Variants of a minibinder against a phage XkdN-like protein

The target was a phage XkdN-like protein from Lachnospiraceae.

Target sequence: MNLAEKLMKLDRDKLKEIPTGEIEIKRLSEMIGEPFIVKCKALPGARYTEITAGIIGQDGEADFSKVYYVNTLLVTEGVVEPDLGDKTVQKHFSCASPKELAEMLFYGGDMQKVADLITVLSGYGDESEKKIKN

Starting binder sequence: MTANERELAEIRAQLRPVAAEILGLKAIAERDGGLTPAEDEANRAAHVLLMKLIQEAGRVQALVDEERARQ

Predicted starting complex, target first:
Amino acid sequence: MNLAEKLMKLDRDKLKEIPTGEIEIKRLSEMIGEPFIVKCKALPGARYTEITAGIIGQDGEADFSKVYYVNTLLVTEGVVEPDLGDKTVQKHFSCASPKELAEMLFYGGDMQKVADLITVLSGYGDESEKKIKN
Amino acid sequence: MTANERELAEIRAQLRPVAAEILGLKAIAERDGGLTPAEDEANRAAHVLLMKLIQEAGRVQALVDEERARQ
Repeated sequence: MNLAEKLMKLDRDKLKEIPTGEIEIKRLSEMIGEPFIVKCKALPGARYTEITAGIIGQDGEADFSKVYYVNTLLVTEGVVEPDLGDKTVQKHFSCASPKELAEMLFYGGDMQKVADLITVLSGYGDESEKKIKN
Repeated sequence: MTANERELAEIRAQLRPVAAEILGLKAIAERDGGLTPAEDEANRAAHVLLMKLIQEAGRVQALVDEERARQ
């Protein structure tokens, strides 16, 4: 069966599905006494590359001081649950934005873990190097 | 210089051509109002490699920081 024939076995609704995934933030699970599960979605490729280009400084060098900021943007845009835009939750934690709430919830290395899941979902994980075609 | 410091320097050296390619493609996109399909593919591949190298650098940087804290 060629690729076109395989493609025709999919329906339109399945093609429109955005990849999603989940990750448990164990620090938060321990604090609340039950599993704290973060749900994430893929970002469009154009948006993902726009965000990650932010690591590159004006001098053309990778700027490690930008890595946390870039990961925070990926998380802010890729997290589906909890709803980081929920103003009631933001106010409860004295946060003024989705970015501030993400920083509160995903302390330390947790931000990187969530951003890594979003990277894989978006097709930019290790295996995507073998299949990056447009 | 420690082994970890040397490894970090090597990762930074690998990052330089990747960053240059991404900036070059960004300049092309700004000039032309977009990228060709081949340029889009190069841009995606460069960003995958960028993030892989940044993650590796992060692990090695933590080792360097631990070494320096111990003196």

All structures and outcomes described here were predicted by computation, and none was measured in an experiment.

The first candidate carried L15W in helix 1 of the binder. The starting design could not be placed reliably on the target, so L15 had no contacts to assign. The swap was computed to be unfavorable, and the start remained the running best. The tryptophan variant had no dependable placement either, which left no structural explanation.

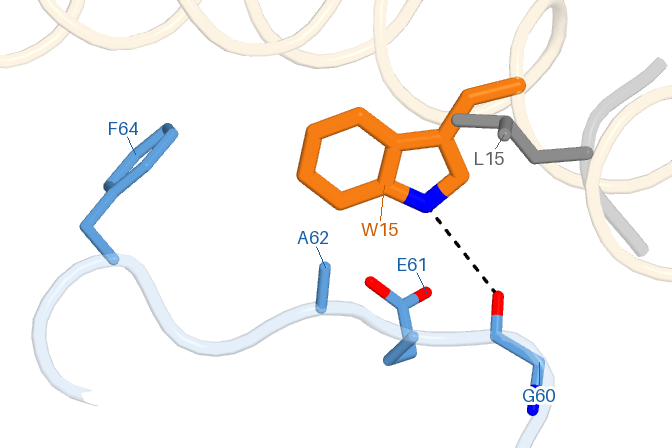
The binder's L15W swap near target G60, E61, A62 and F64, with the old side chain in gray, the new one in orange and target residues in blue. The close-ups each come from a single predicted structure, whose polar contacts are dashed; the text counts only contacts that most of the models share.

Next came G58V in helix 2, again with no trustworthy contacts for the old residue. This was a predicted gain and became the running best. The binder now took a defined position, with V58 against the target's V67. Valine probably supplied a nonpolar surface that glycine lacked, and it may also have made the helix less flexible.

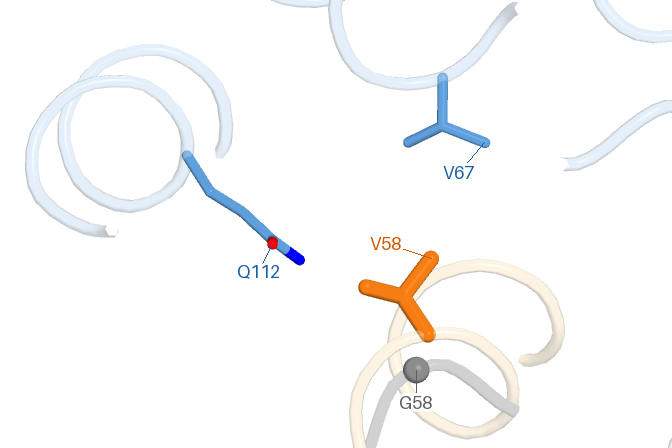
G58V on the binder, with target V67 and Q112.

H47N replaced a helix 2 histidine that lay against the target's T49 and Y124 and hydrogen-bonded to its T52. Predicted binding was essentially unchanged, and H47 stayed. Asparagine kept the packing but lost the hydrogen bond, suggesting that this bond contributed little on balance.

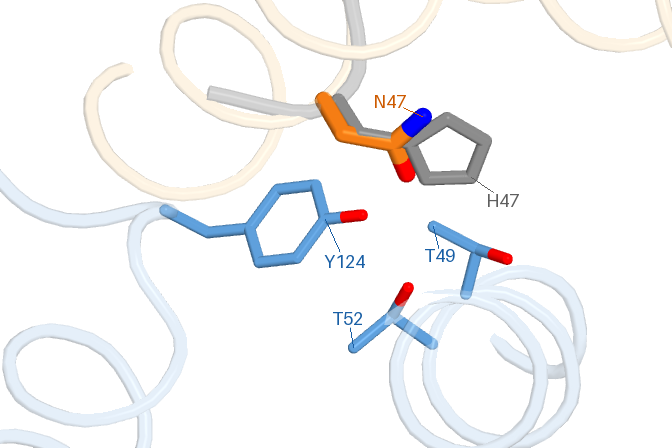
H47N on the binder, beside target T49, T52 and Y124.

Farther along helix 2, Q55K changed a glutamine that hydrogen-bonded to the target's D116. The candidate came out ahead in the prediction and was carried forward. K55 formed a salt bridge with the same aspartate, so the likely benefit was a positive charge opposite a carboxylate that had previously met a neutral amide.

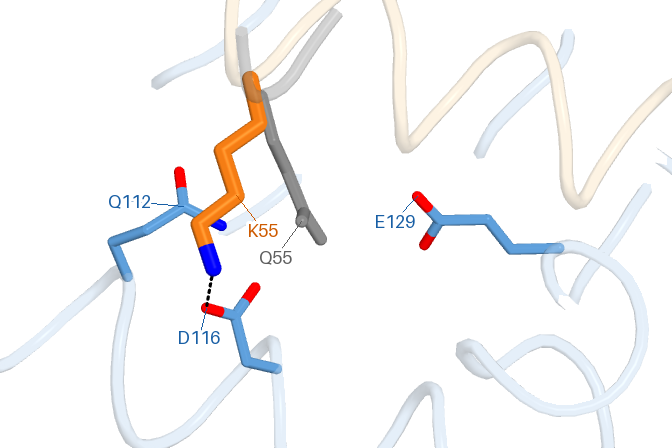
Q55K on the binder, with target Q112, D116 and E129.

I54V took one carbon from a helix 2 side chain that sat against the target's I55, F64 and V67. The swap was expected to enhance affinity, and it joined the running best. Valine still touched target I55 and V67 but no longer reached F64. A lost contact does not itself explain a gain, though the smaller residue may have let the helix sit more comfortably on this hydrophobic patch.

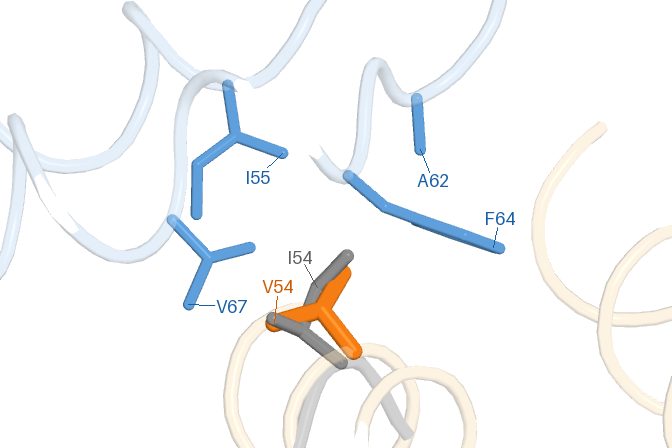
I54V on the binder, among target I55, A62, F64 and V67.

A57G removed a helix 2 methyl group that rested on the target's F64. Predicted binding improved, and the glycine was kept. G57 only grazed the ring, but the binder's V54 and V58 now both met it, and its R44 gained a hydrogen bond to the backbone of target G123. Glycine usually costs helix stability, so I suspect that the room it made for the phenylalanine more than repaid that cost.

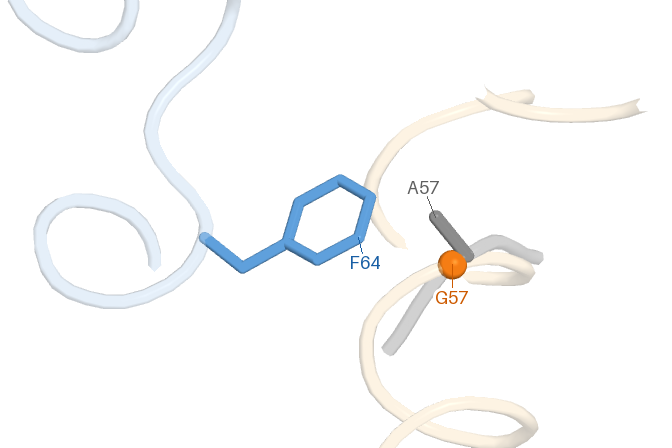
A57G on the binder, next to target F64.

V54M put a longer, flexible side chain where the binder's valine now contacted target I55, F64 and V67. The result was a predicted loss, so valine stayed. Methionine kept those partners and added target A62 and D63, while the binder's Q61 also reached target F64. The wider reach did not help, plausibly because the extra bulk crowded a site suited to a small residue.

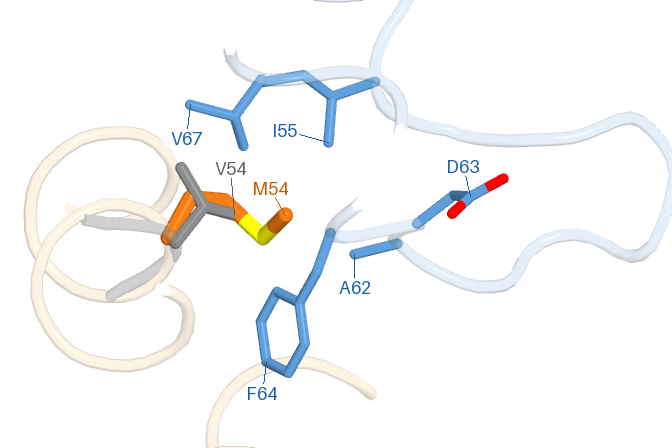
V54M on the binder, with target I55, A62, D63, F64 and V67.

In helix 1, R12P replaced an arginine that leaned on the target's F64. This candidate fell far behind in the prediction and was dropped. Proline made no lasting contact with the target, and the binder's L8 and V58 both lost their hold on that phenylalanine. Proline lacks the backbone NH needed for helical hydrogen bonding, so it probably distorted helix 1 and loosened the packing around the ring.

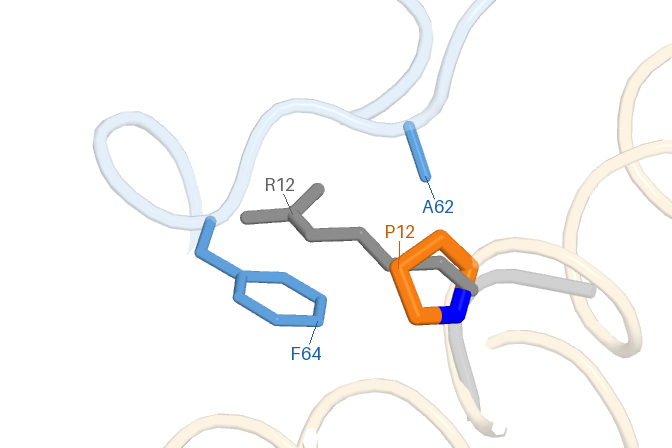
R12P on the binder, near target A62 and F64.

M51W placed a large aromatic residue in helix 2, where methionine lay across the target's T52 and I55. It was computed to be about neutral, and the running best kept M51. Tryptophan preserved both contacts, reached target V70 and hydrogen-bonded to target Y48. Elsewhere, binder R12 gained a hydrogen bond to the backbone of target A62, and binder K26 met target T49 and E50. However, the binder's L8, H47 and V48 parted from target F64, A53 and Y124, respectively, so the gains and losses may have cancelled.

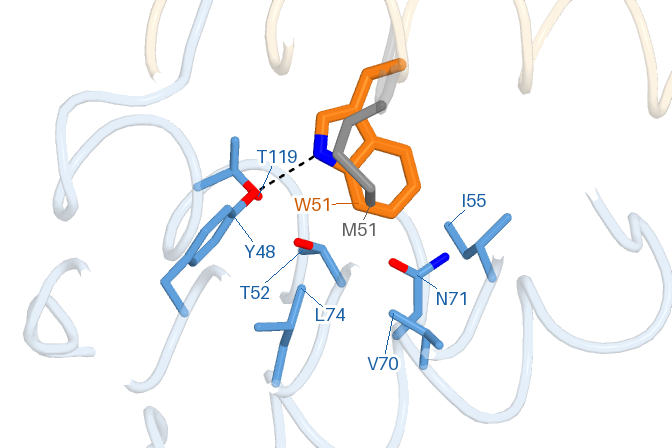
M51W on the binder, with target Y48, T52, I55, V70, N71, L74 and T119.

V48I lengthened a helix 2 valine that touched the target's Y124. The prediction put the candidate roughly level with the running best, and it was not adopted. Isoleucine met the same tyrosine, and its extra carbon apparently found nothing useful to do.

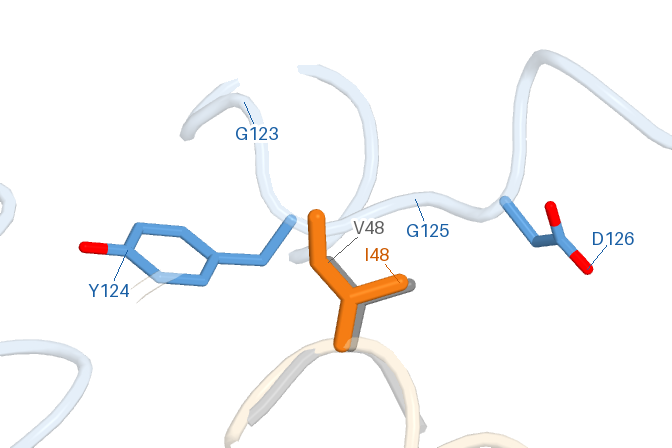
V48I on the binder, beside target G123, Y124, G125 and D126.

I22L moved the branch point of a helix 1 side chain in contact with I56, in a loop of the target. This was expected to reduce affinity, and I22 was retained. Leucine touched the same residue, so the contacts did not account for the difference. A poorer match of shape was one possibility.

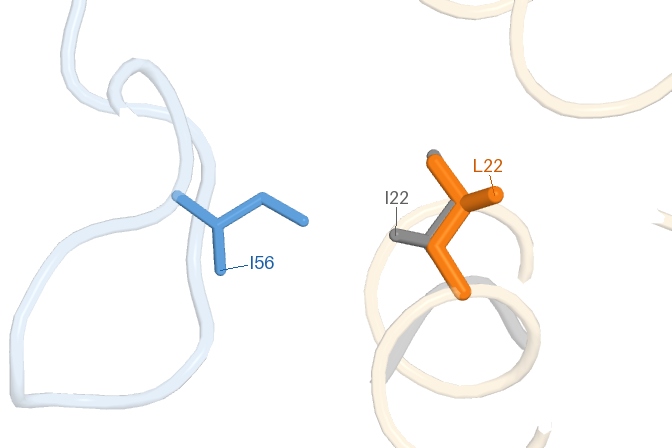
I22L on the binder, with target I56.

M51F exchanged the binder methionine spanning target T52 and I55 for phenylalanine. The predicted loss was large, and the swap was discarded. The ring left both partners and lay against target T119 instead, while target F64 lost the binder's L8 and gained its Q61. Size alone was an unlikely cause, since tryptophan had been tolerated. More probably, what mattered was giving up the surface that methionine and tryptophan both covered.

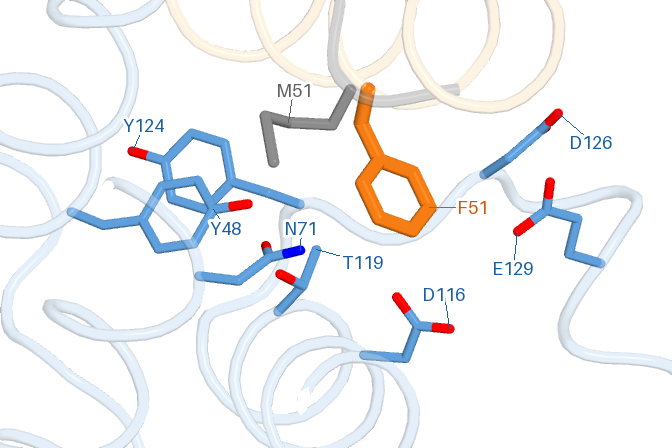
M51F on the binder, with target residues including Y48, N71, D116, T119 and Y124.

M51T put a short, polar residue in place of that same methionine on target T52 and I55. Predicted binding was reduced, leaving the running best as it was. Threonine hydrogen-bonded to target Y48 but reached neither of the methionine's partners. The binder's K52 picked up target D126, and its L8 lost target F64. A new hydrogen bond seemed insufficient to replace the missing packing.

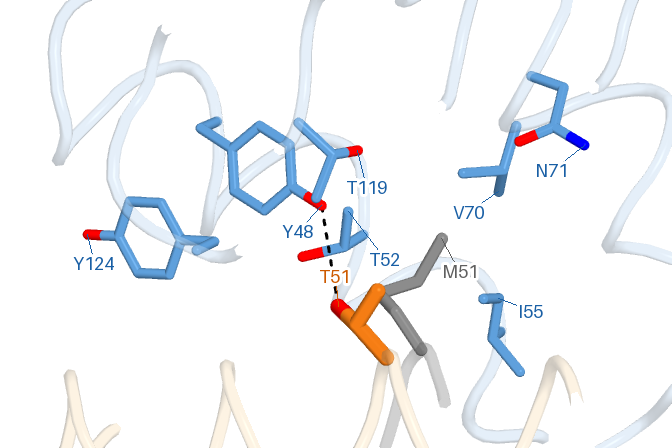
M51T on the binder, with target residues including Y48, T52, I55 and V70.

V54I restored the starting residue where the binder's valine touched target I55, F64 and V67, this time with G57 present. It came out behind in the prediction, and V54 remained. Isoleucine had the same partners, and binder Q61 gained contact with target F64. Together with the methionine result, this suggested that space at the position was limited.

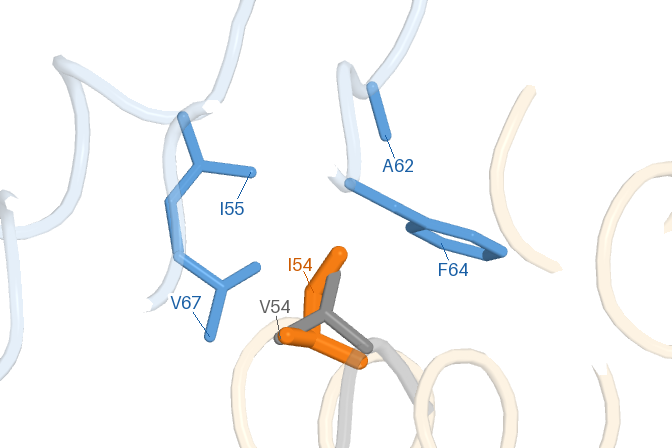
V54I on the binder, among target I55, A62, F64 and V67.

R44L replaced a helix 2 arginine that hydrogen-bonded to the backbone of target G123 and lay along target Y124. The swap was computed to be favorable and entered the running best. L44 settled against target Y48, as did the binder's H47, while binder V48 met target T119 and binder L23 met target G60. In exchange, binder H47 and V48 left target Y124, and the salt bridge from binder R16 to target E61 disappeared. Nonpolar packing around the target's Y48 was apparently worth more than the contacts given up.

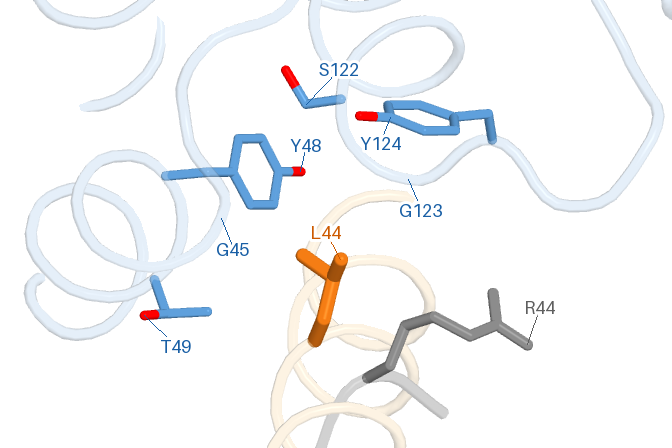
R44L on the binder, with target G45, Y48, T49, S122, G123 and Y124.

K55R altered the binder lysine that lay against target Q112 and D116 and formed a salt bridge with the latter. There was no appreciable change in predicted binding, so lysine stayed. Arginine reproduced the packing and the salt bridge, consistent with the charge mattering more than the group that carried it.

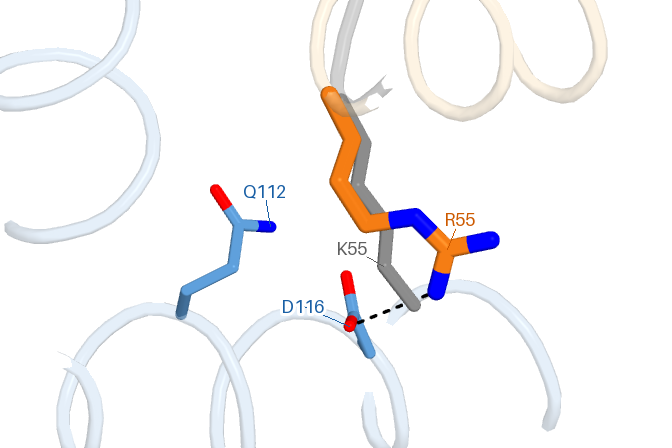
K55R on the binder, beside target Q112 and D116.

G57M added a long side chain where the binder's glycine only brushed target F64. It was computed to be strongly unfavorable and was not kept. Methionine contacted the ring directly, but the binder's L8, R12 and L15 all lost it. Binder R16 regained its salt bridge to target E61 and binder L44 reached target G45 and T49, without making up the deficit. Methionine probably displaced helix 1 from the phenylalanine, in keeping with the earlier preference for glycine over alanine.

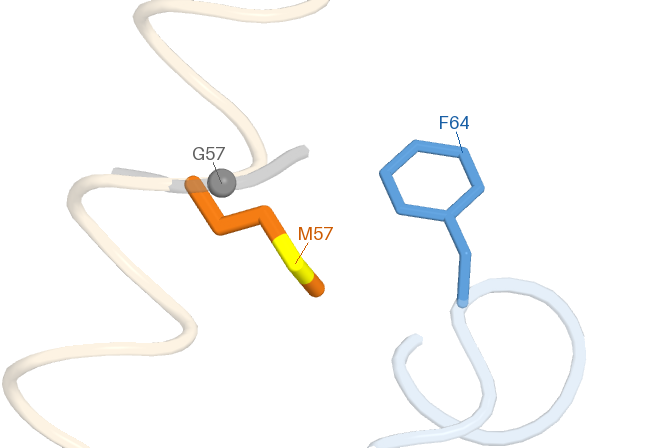
G57M on the binder, next to target F64.

The best design overall combined G58V, Q55K, I54V, A57G and R44L. It came out far ahead of the start in the prediction, and its interface was modelled with confidence.

Final binder sequence: MTANERELAEIRAQLRPVAAEILGLKAIAERDGGLTPAEDEANLAAHVLLMKLVKEGVRVQALVDEERARQ

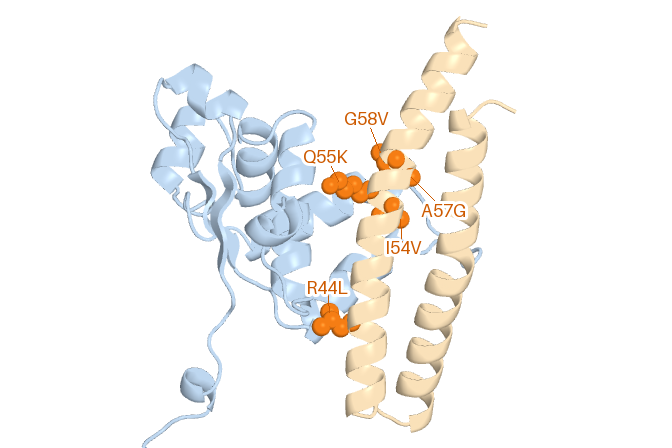
The whole final complex, with the target in pale blue, the binder in pale orange and side chains that differ from the start as orange spheres.

The predictions favored a binder that enclosed the target's F64 without crowding it. Binder L8, R12 and L15 approached the ring from helix 1, and V54, V58 and Q61 from helix 2, with both valines also covering target V67. Valine was preferred to isoleucine or methionine at binder position 54, and glycine to alanine or methionine at 57. Nearby, binder A19, I22, L23 and L50 gathered around target I56, with isoleucine preferred to leucine at 22.

Along the rest of helix 2, the predictions favored leucine at 44 against target Y48, a positive charge at 55 opposite target D116, and a side chain at 51 able to cover target T52 and I55, as methionine and tryptophan did. Binder positions 47 and 48 tolerated the modest swaps tried there. The changes most to be avoided, judging by predicted affinity, were proline at 12, phenylalanine at 51 and a bulky residue at 57.